Changing a nanobody against a PaaI family thioesterase

The target was a PaaI family thioesterase from a Syntrophomonadaceae bacterium, and the binder was a nanobody of 112 residues.

Target sequence: MSAKGKDVKEAFLQALGEWPQCSLFMQSRMISALPEEGSMTISFPVLNTYANPAGSMQAGFYSAAFDNVFGPLCYMATGTPHSVAINLNTEYHRPAFPGDELTITARVVQSGRRKVFMTAKAYNQHDKLVATSSCNYLLLNHNN

Starting nanobody sequence: EVQLVESGGGLVQAGGSLRLSCVASGITKDRGFLAWYRQPPGNERDWVATIFTKATLYADSVKGRFTVSRDNAKNTLYLQMNSLEPEDTATYYCWDAQYKIWGQGTLVTVSS

The two are predicted to dock like this:
């Protein structure tokens, strides 16, 4: 039996309400939300303000973009926005430059009662792999 | 261990109503996307409805007739099915996105 992934982008955005300021700063644009696959795809323009002196996107901004996908993905998968990253590991494979568009797809690999392990890939507008990332989020205790 | 158990299926005449329940055990209270699917005899499993917090989505074939809801205190997902038609005959399953698990299903038969 197969369960085809239903894109729930519209329902997710309604439930989220306002994007966090960090997501707005990076101009996050949701492409898809597929809870049955445990995946979410968000795109980001590479802004001029991300450039290092050599003109390419500074390494730290890749991690920020990844975390702006992992956060919403964790919320979609668990129903709670109350989590913290324990780690965030990013590998860089290709430079990105202002004017590029990064499309990041993240997936839940393992979800337990307290921890969610996620991985992601970032592709540029030419479908070239730019960076990869992985993280563990810890779900915070709350009164339920 | 995490389990989902559906109930409320049965035989009903066209135009009738049923309420399905899906009770979760071994799960804490906050939950990701929850969904109902159905599998008509001899066919693949089809999406019916999804709920996340208070946001809901429905398949076109059930809009206006089916309502999905949840009671977090009871860890229970509901599907209220009104104005049932023979094509609604199927085994109905609930699905939990966080744990990626299915229930065992509950059979709904709608007679003409």
């Amino acid at each position: 039996m197969s369960a085809k992934g239903k894109d729930v982008k519209e329902a997710f955005l309604q439930a989220l309400g306002e994007w966090p300021q960090c997501s707005l700063f990076m101009q996050s644009r949701m492409i898809s939300a597929l809870p049955e696959e445990g995946s979410m795809t968000i795109s980001f323009p590479v802004l001029n303000t991300y450039a290092n002196p050599a003109g390419s996107m500074q390494a730290g901004f890749y991690s920020a973009a990844f975390d702006n996908v992992f956060g919403p993905l964790c919320y979609m998968a668990t129903g709670t926005p109350h989590s913290v990253a324990i780690n965030l590991n990013t590998e860089y494979h290709r430079p990105a430059f202002p004017g590029d568009e990064l499309t990041i797809t993240a997936r839940v690999v393992q979800s337990g009662r307290r921890k969610v392990f996620m991985t992601a890939k970032a592709y540029n507008q030419h479908d070239k792999l730019v960076a990869t990332s992985s993280c563990n989020y810890l779900l915070l205790n709350h009164n339920n | 261990e995490v389990q989902l158990v559906e109930s409320g299926g049965g035989l009903v005449q066209a135009g009738g109503s049923l309420r399905l329940s899906c009770v979760a055990s071994g799960i804490t209270k906050d939950r990701g996307f929850l969904a109902w699917y159905r599998q008509p005899p001899g066919n693949e499993r089809d999406w019916v409805a999804t709920i996340f917090t208070k946001a809901t989505l429905y398949a076109d074939s059930v809009k206006g007739r089916f309502t999905v809801s949840r009671d977090n205190a009871k860890n229970t997902l509901y599907l209220q099915m009104n104005s049932l038609e023979p094509e609604d005959t199927a085994t109905y399953y609930c699905w939990d996105a966080q744990y990626k698990i299915w229930g065992q299903g509950t059979l709904v038969t709608v007679s003409s």

The site on the target included helical residues such as F12, A15, P35 and Y75 to T78, strand residues such as V108 and S111, and loop residues such as K6, V8 and G79. Numbering runs sequentially along each chain, without an antibody scheme. All structures and outcomes described here were predicted by computation, and none was measured.

The first candidate changed F to W at position 52 and T to R at 53 in CDR2, with A to M at 97 and Q to M at 98 in CDR3. Under these changes, predicted affinity moved sharply upward. The starting design had no reliable placement on the target. Now W52 lay against target F12, A15, Y75 and M76 and hydrogen bonded to the M76 backbone, while R53 bonded to target Y75 and the G79 backbone. M97 nestled against target P35, G38, M76 and A77, and M98 met target T78 and S111. The larger side chains plausibly filled out the interface, though none could be credited alone. This candidate became the baseline, the design on which further changes were made.

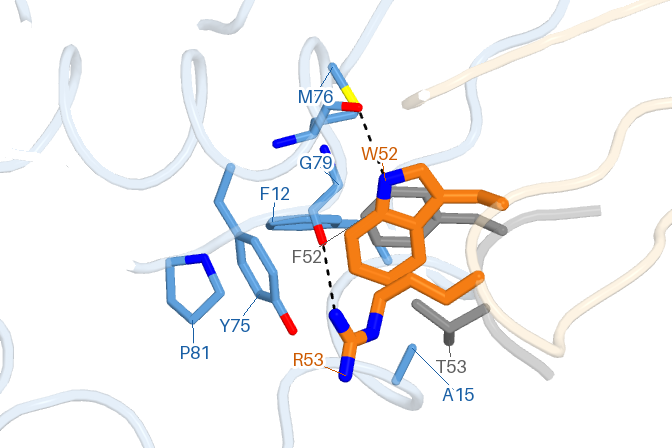
F to W at 52 and T to R at 53, with old side chains gray, new ones orange, and target residues including F12, Y75 and M76 blue. The close-ups each come from a single predicted structure, whose polar contacts are dashed; the description keeps to bonds found in a majority of the models.

Relative to the baseline, W to Y at position 52 made the nanobody a far poorer predicted binder. Tryptophan had covered target F12, A15, Y75 and M76, whereas the tyrosine candidate could not be placed with confidence. Tyrosine is also aromatic, but its smaller ring and differently positioned hydrogen bond donor probably could not reproduce that fit. W52 stayed.

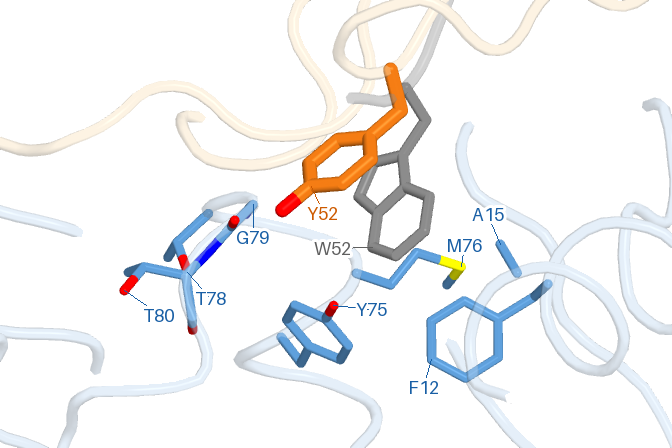
W to Y at 52, laid onto the earlier pose beside target F12, A15, Y75 and M76.

The candidate with R to S at position 53 was likely to bind much less avidly than the baseline. Arginine had rested on target Y75 and hydrogen bonded to it and to the G79 backbone. Serine only grazed target A15 and Y75, apparently too short to do either job. A backbone bond between binder F33 and target A77 also disappeared. R53 was retained.

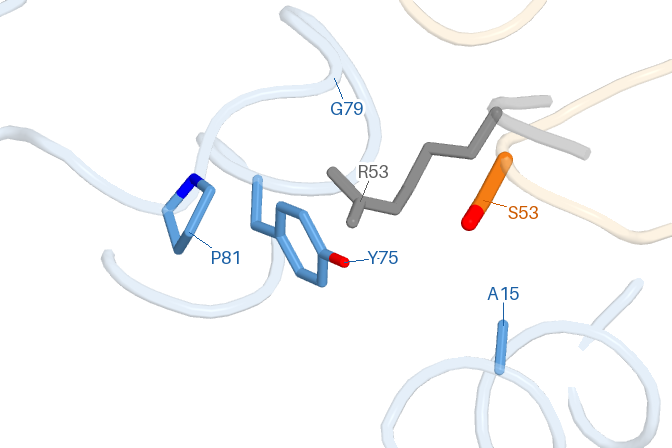
R to S at 53, with target A15, Y75, G79 and P81.

Next came D to S at position 30 in CDR1, which tended to leave predicted binding alone. Aspartate had merely brushed target H142, and serine made no lasting contact. The bond between binder F33 and target A77 vanished here too, suggesting that its loss was not what had hurt the previous candidate. The change was not carried forward.

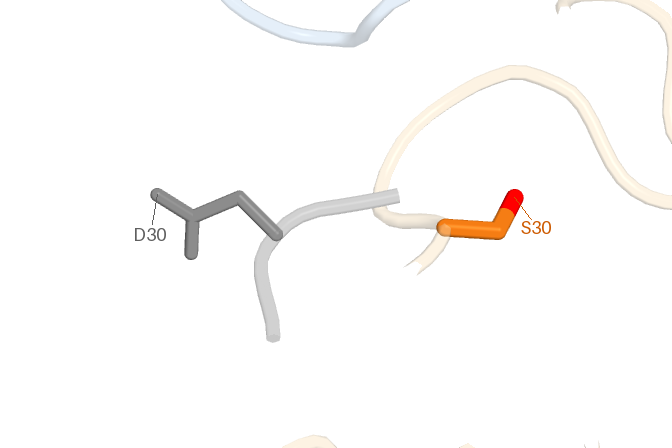
D to S at 30, with the old binder laid onto the new pose and no target residue near enough to draw.

When G to Q at position 32, F to I at 33, M to F at 97 and Y to S at 99 were made together, predicted binding went far down. In the baseline, the backbones of G32 and F33 had hydrogen bonded to the target backbone along M76 to T78, F33 and M97 had both pressed on target P35 and M76, and Y99 had touched target S111. No dependable pose remained, and the blame could not be divided among the changes. All were discarded.

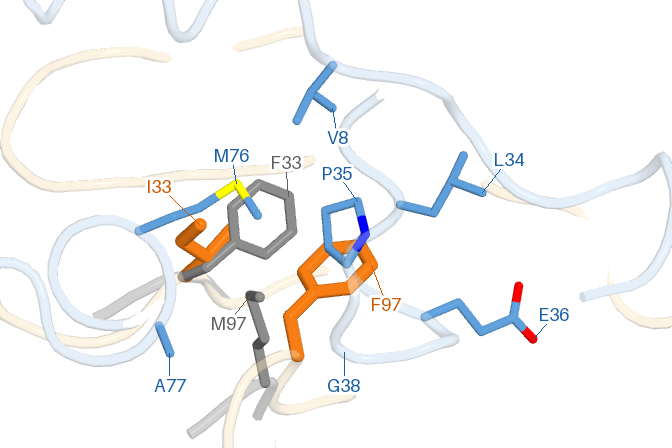
M to F at 97 and F to I at 33, laid onto the earlier pose near target V8, P35, M76 and A77.

With D to N at position 30, the nanobody was predicted to bind more tightly. Aspartate had scarcely reached target H142 and asparagine had no steady partner, although binder W52 gained a hydrogen bond to the target Y75 backbone. The contacts at position 30 did not explain the gain, and neither did charge removal alone, since serine had not helped. An effect on loop shape was possible. N30 joined the baseline.

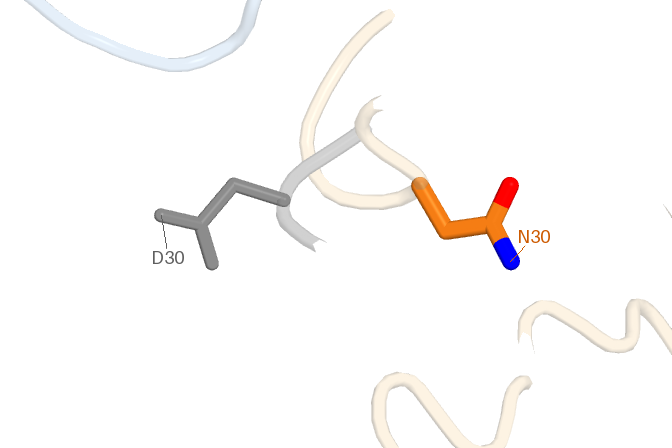
D to N at 30, with the old binder laid onto the new pose and no target residue within drawing range.

Under G to H at position 32, computed affinity fell steeply. Glycine had formed a backbone hydrogen bond with target T78, and with histidine the complex had no trustworthy arrangement. Glycine lacks a side chain and can adopt unusual backbone angles, either of which may have let CDR1 approach the target so closely. The baseline kept G32.

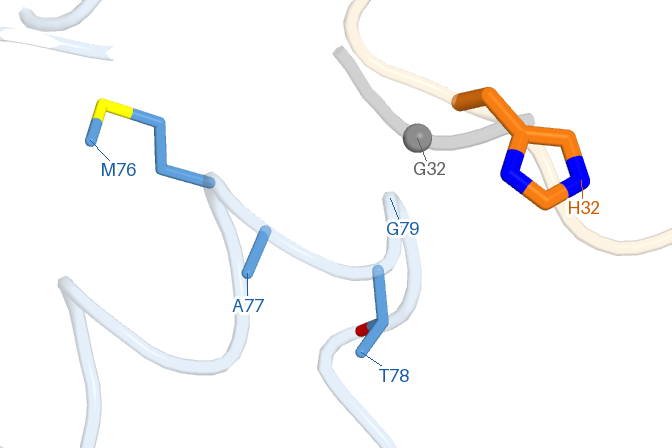
G to H at 32, with target M76, A77, T78 and G79.

Relative to the baseline, F to L at position 33, L to F at 57, M to A at 97 and Y to S at 99 made a much poorer predicted binder. F33 and M97 had shared the hydrophobic surface at target P35 and M76, L57 had met target V8 and A11, and Y99 had met target S111. The candidate had no convincing pose. Shrinking three of these side chains may have removed too much packing, but no single cause was isolated, and the baseline stood.

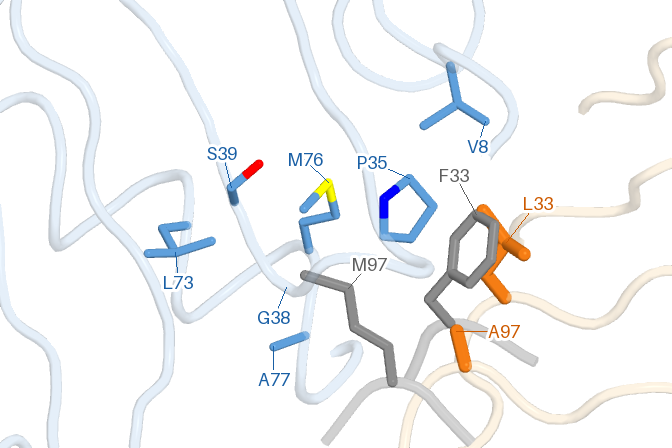
F to L at 33 and M to A at 97, with target residues including V8, P35, G38 and M76.

The candidate with W to L at position 52 was expected to bind far less avidly than the baseline. Tryptophan had combined broad packing with hydrogen bonds to the target backbone at Y75 and M76, while leucine left the placement uncertain. Hydrophobicity alone seemed insufficient here, as leucine offers neither a wide flat face nor a side-chain donor. W52 remained.

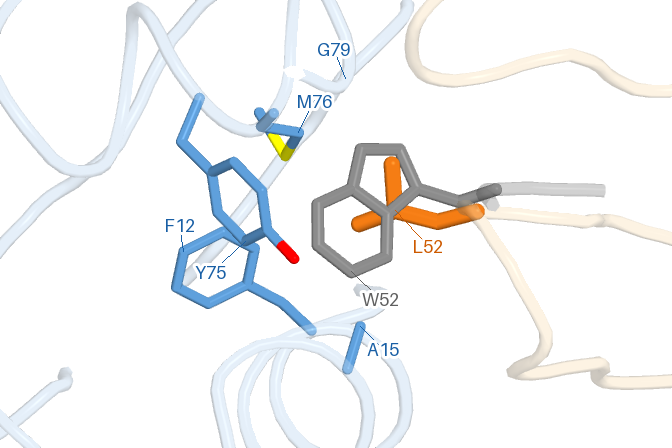
W to L at 52, with target F12, A15, Y75, M76 and G79.

Another candidate combined W to M at position 52, M to A at 97, M to R at 98 and Y to N at 99, which greatly worsened modelled binding. It replaced the tryptophan beside target F12 and Y75 along with the CDR3 side chains facing target P35, A77, T78 and S111, and no reliable complex emerged. Losing W52 might have sufficed, judging from the single changes there, so this said little about the others. None was kept.

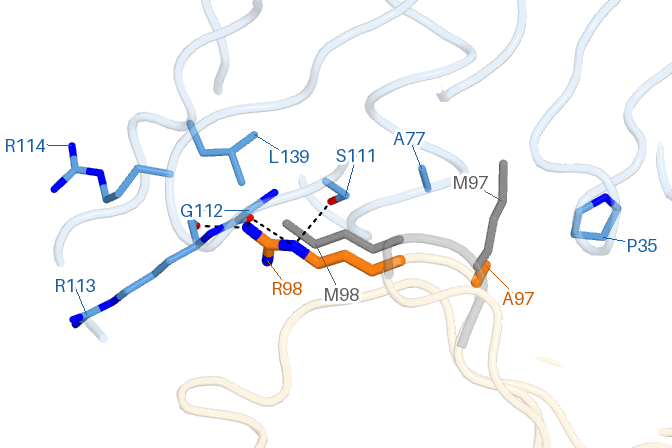
M to R at 98 and M to A at 97, with target residues including P35, A77, S111 and R113.

When A to G at position 55 was made in CDR2, predicted binding dropped sharply. Alanine had only skimmed target A15, yet the glycine candidate could not be positioned confidently. So faint a contact did not explain the loss. Glycine's flexibility may have loosened the loop carrying W52 and R53. A55 stayed.

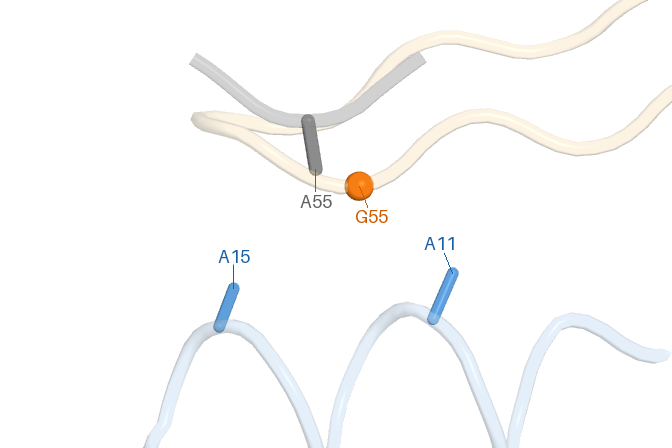
A to G at 55, with target A11 and A15.

Once F to W at position 33 was introduced, the nanobody was predicted to bind more tightly. Like phenylalanine, tryptophan lay against target V8, P35 and M76 and made a backbone hydrogen bond with M76. With the partners unchanged, a reasonable inference was that the larger ring covered the same hydrophobic patch more fully. W33 entered the baseline.

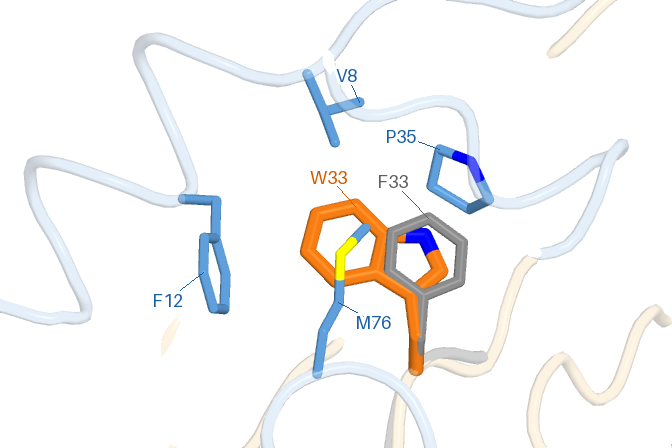
F to W at 33, with target V8, F12, P35 and M76.

Under Y to V at position 99, predicted affinity moved far downward. Tyrosine had leaned on target S111, whereas valine held no consistent contact. The short, branched side chain probably could not reach, and given the size of the loss it may also have altered the shape of CDR3. Y99 was retained.

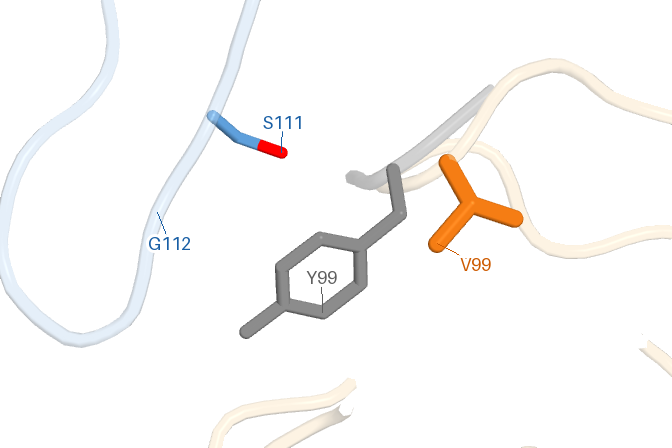
Y to V at 99, with target S111 and G112.

Relative to the baseline, L to R at position 57 made the nanobody a poorer predicted binder. Both side chains rested against target A11, but arginine also brought a positive charge close to target K6. Repulsion between the like charges was the likely cost, and L57 stayed.

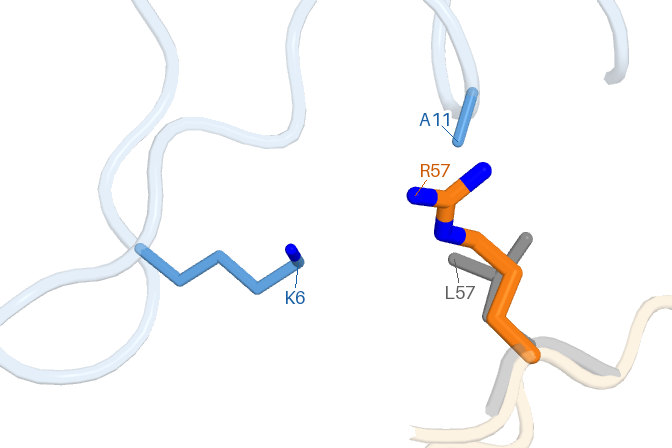
L to R at 57, with target K6 and A11.

The candidate with G to D at position 32, W to F at 52, L to V at 57 and Y to F at 99 was likely to bind much less avidly. The old residues had engaged target T78, the patch around Y75, A11 and S111 respectively, and the new set gave no credible pose. Although three changes looked conservative, phenylalanine at 52 lacked the donor for the target M76 backbone, and aspartate added bulk and charge at 32. Either could have contributed. The baseline was unchanged.

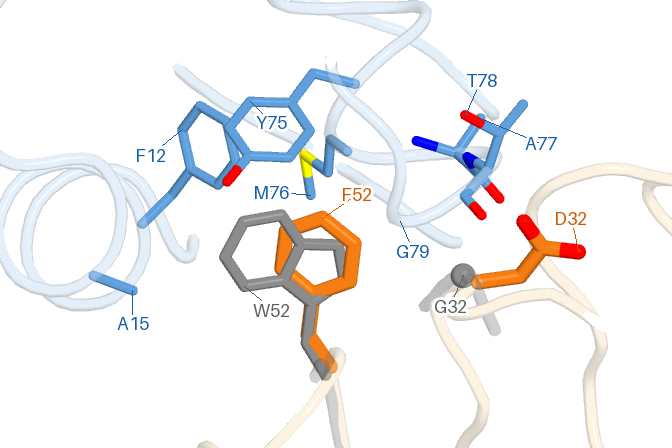
W to F at 52 and G to D at 32, laid onto the earlier pose near target F12, Y75, M76 and T78.

Next came R to N at position 31, W to L at 52, Y to N at 99 and K to L at 100, which together greatly weakened predicted binding. N31 gained a backbone bond with target T78 and packing against G79, both of which arginine had hardly touched, and binder W47 reached target V8. However, L52 kept only target F12 and M76, N99 lost target S111, and L100 touched target V108 without lysine's hydrogen bond. Binder R53 also lost its bond to target Y75, and M98 its contact with target A77. The losses apparently outweighed the gains, and the candidate was set aside.

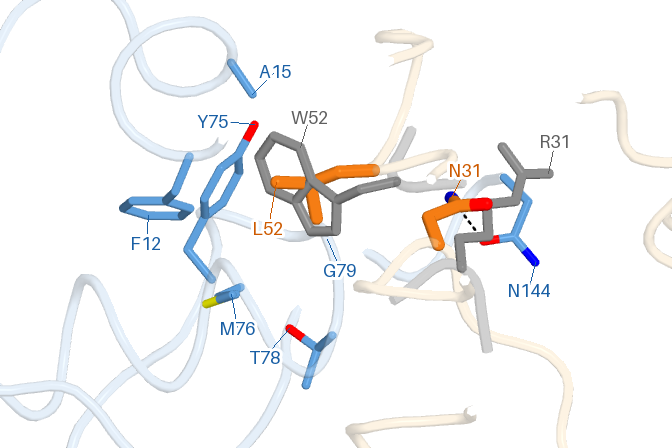
W to L at 52 and R to N at 31, with target residues including F12, M76, T78 and G79.

When R to K at position 31, G to A at 32, W to M at 33 and Y to N at 99 were combined, computed binding went far down. R31 had been marginal, but G32 had bonded to target T78, W33 had covered target V8, P35 and M76, and Y99 had met target S111. With no secure placement to inspect, crowding at 32 and the missing aromatic rings were all plausible causes. These changes were dropped.

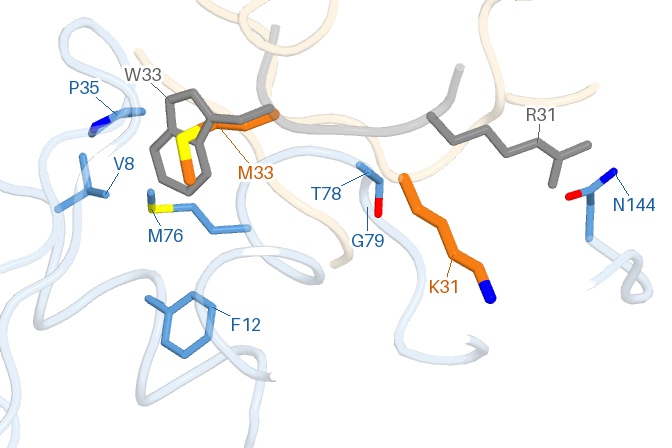
W to M at 33 and R to K at 31, with target residues including V8, P35, M76 and T78.

The best design overall was the baseline reached with F to W at position 33. It also carried D to N at 30, F to W at 52, T to R at 53, A to M at 97 and Q to M at 98. It was predicted to bind far better than the start, with a confidently modelled interface.

Final nanobody sequence: EVQLVESGGGLVQAGGSLRLSCVASGITKNRGWLAWYRQPPGNERDWVATIWRKATLYADSVKGRFTVSRDNAKNTLYLQMNSLEPEDTATYYCWDMMYKIWGQGTLVTVSS

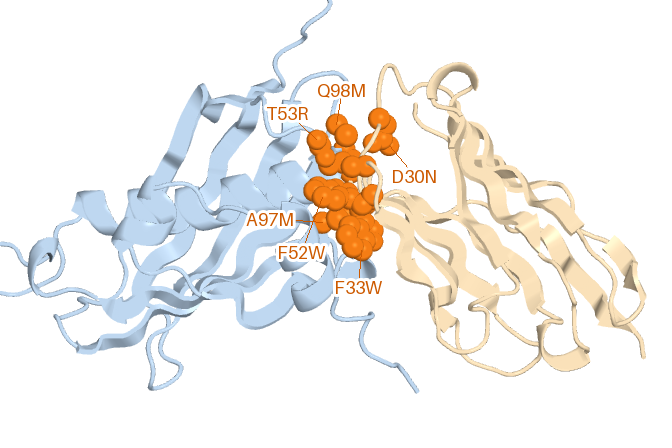
The whole final complex, with the target pale blue, the binder pale orange and side chains that differ from the start as orange spheres.

For this target, the predictions favored large hydrophobic side chains around target M76, supported by hydrogen bonds to the nearby backbone. On the binder, that meant tryptophan at 52 and 33, a long hydrogen bonding arginine at 53, glycine at 32 and tyrosine at 99. Methionines at 97 and 98 extended the packing, though neither was tested alone. Binder K100 bonded to the target V108 backbone, and Y37, W95 and W102 gathered around target E36. Asparagine at 30 and alanine at 55 were preferred despite little or no direct contact.

The predictions disfavored smaller side chains at 52, 53 and 99, bulk at 32, glycine at 55, and a positive charge at 57 beside target K6.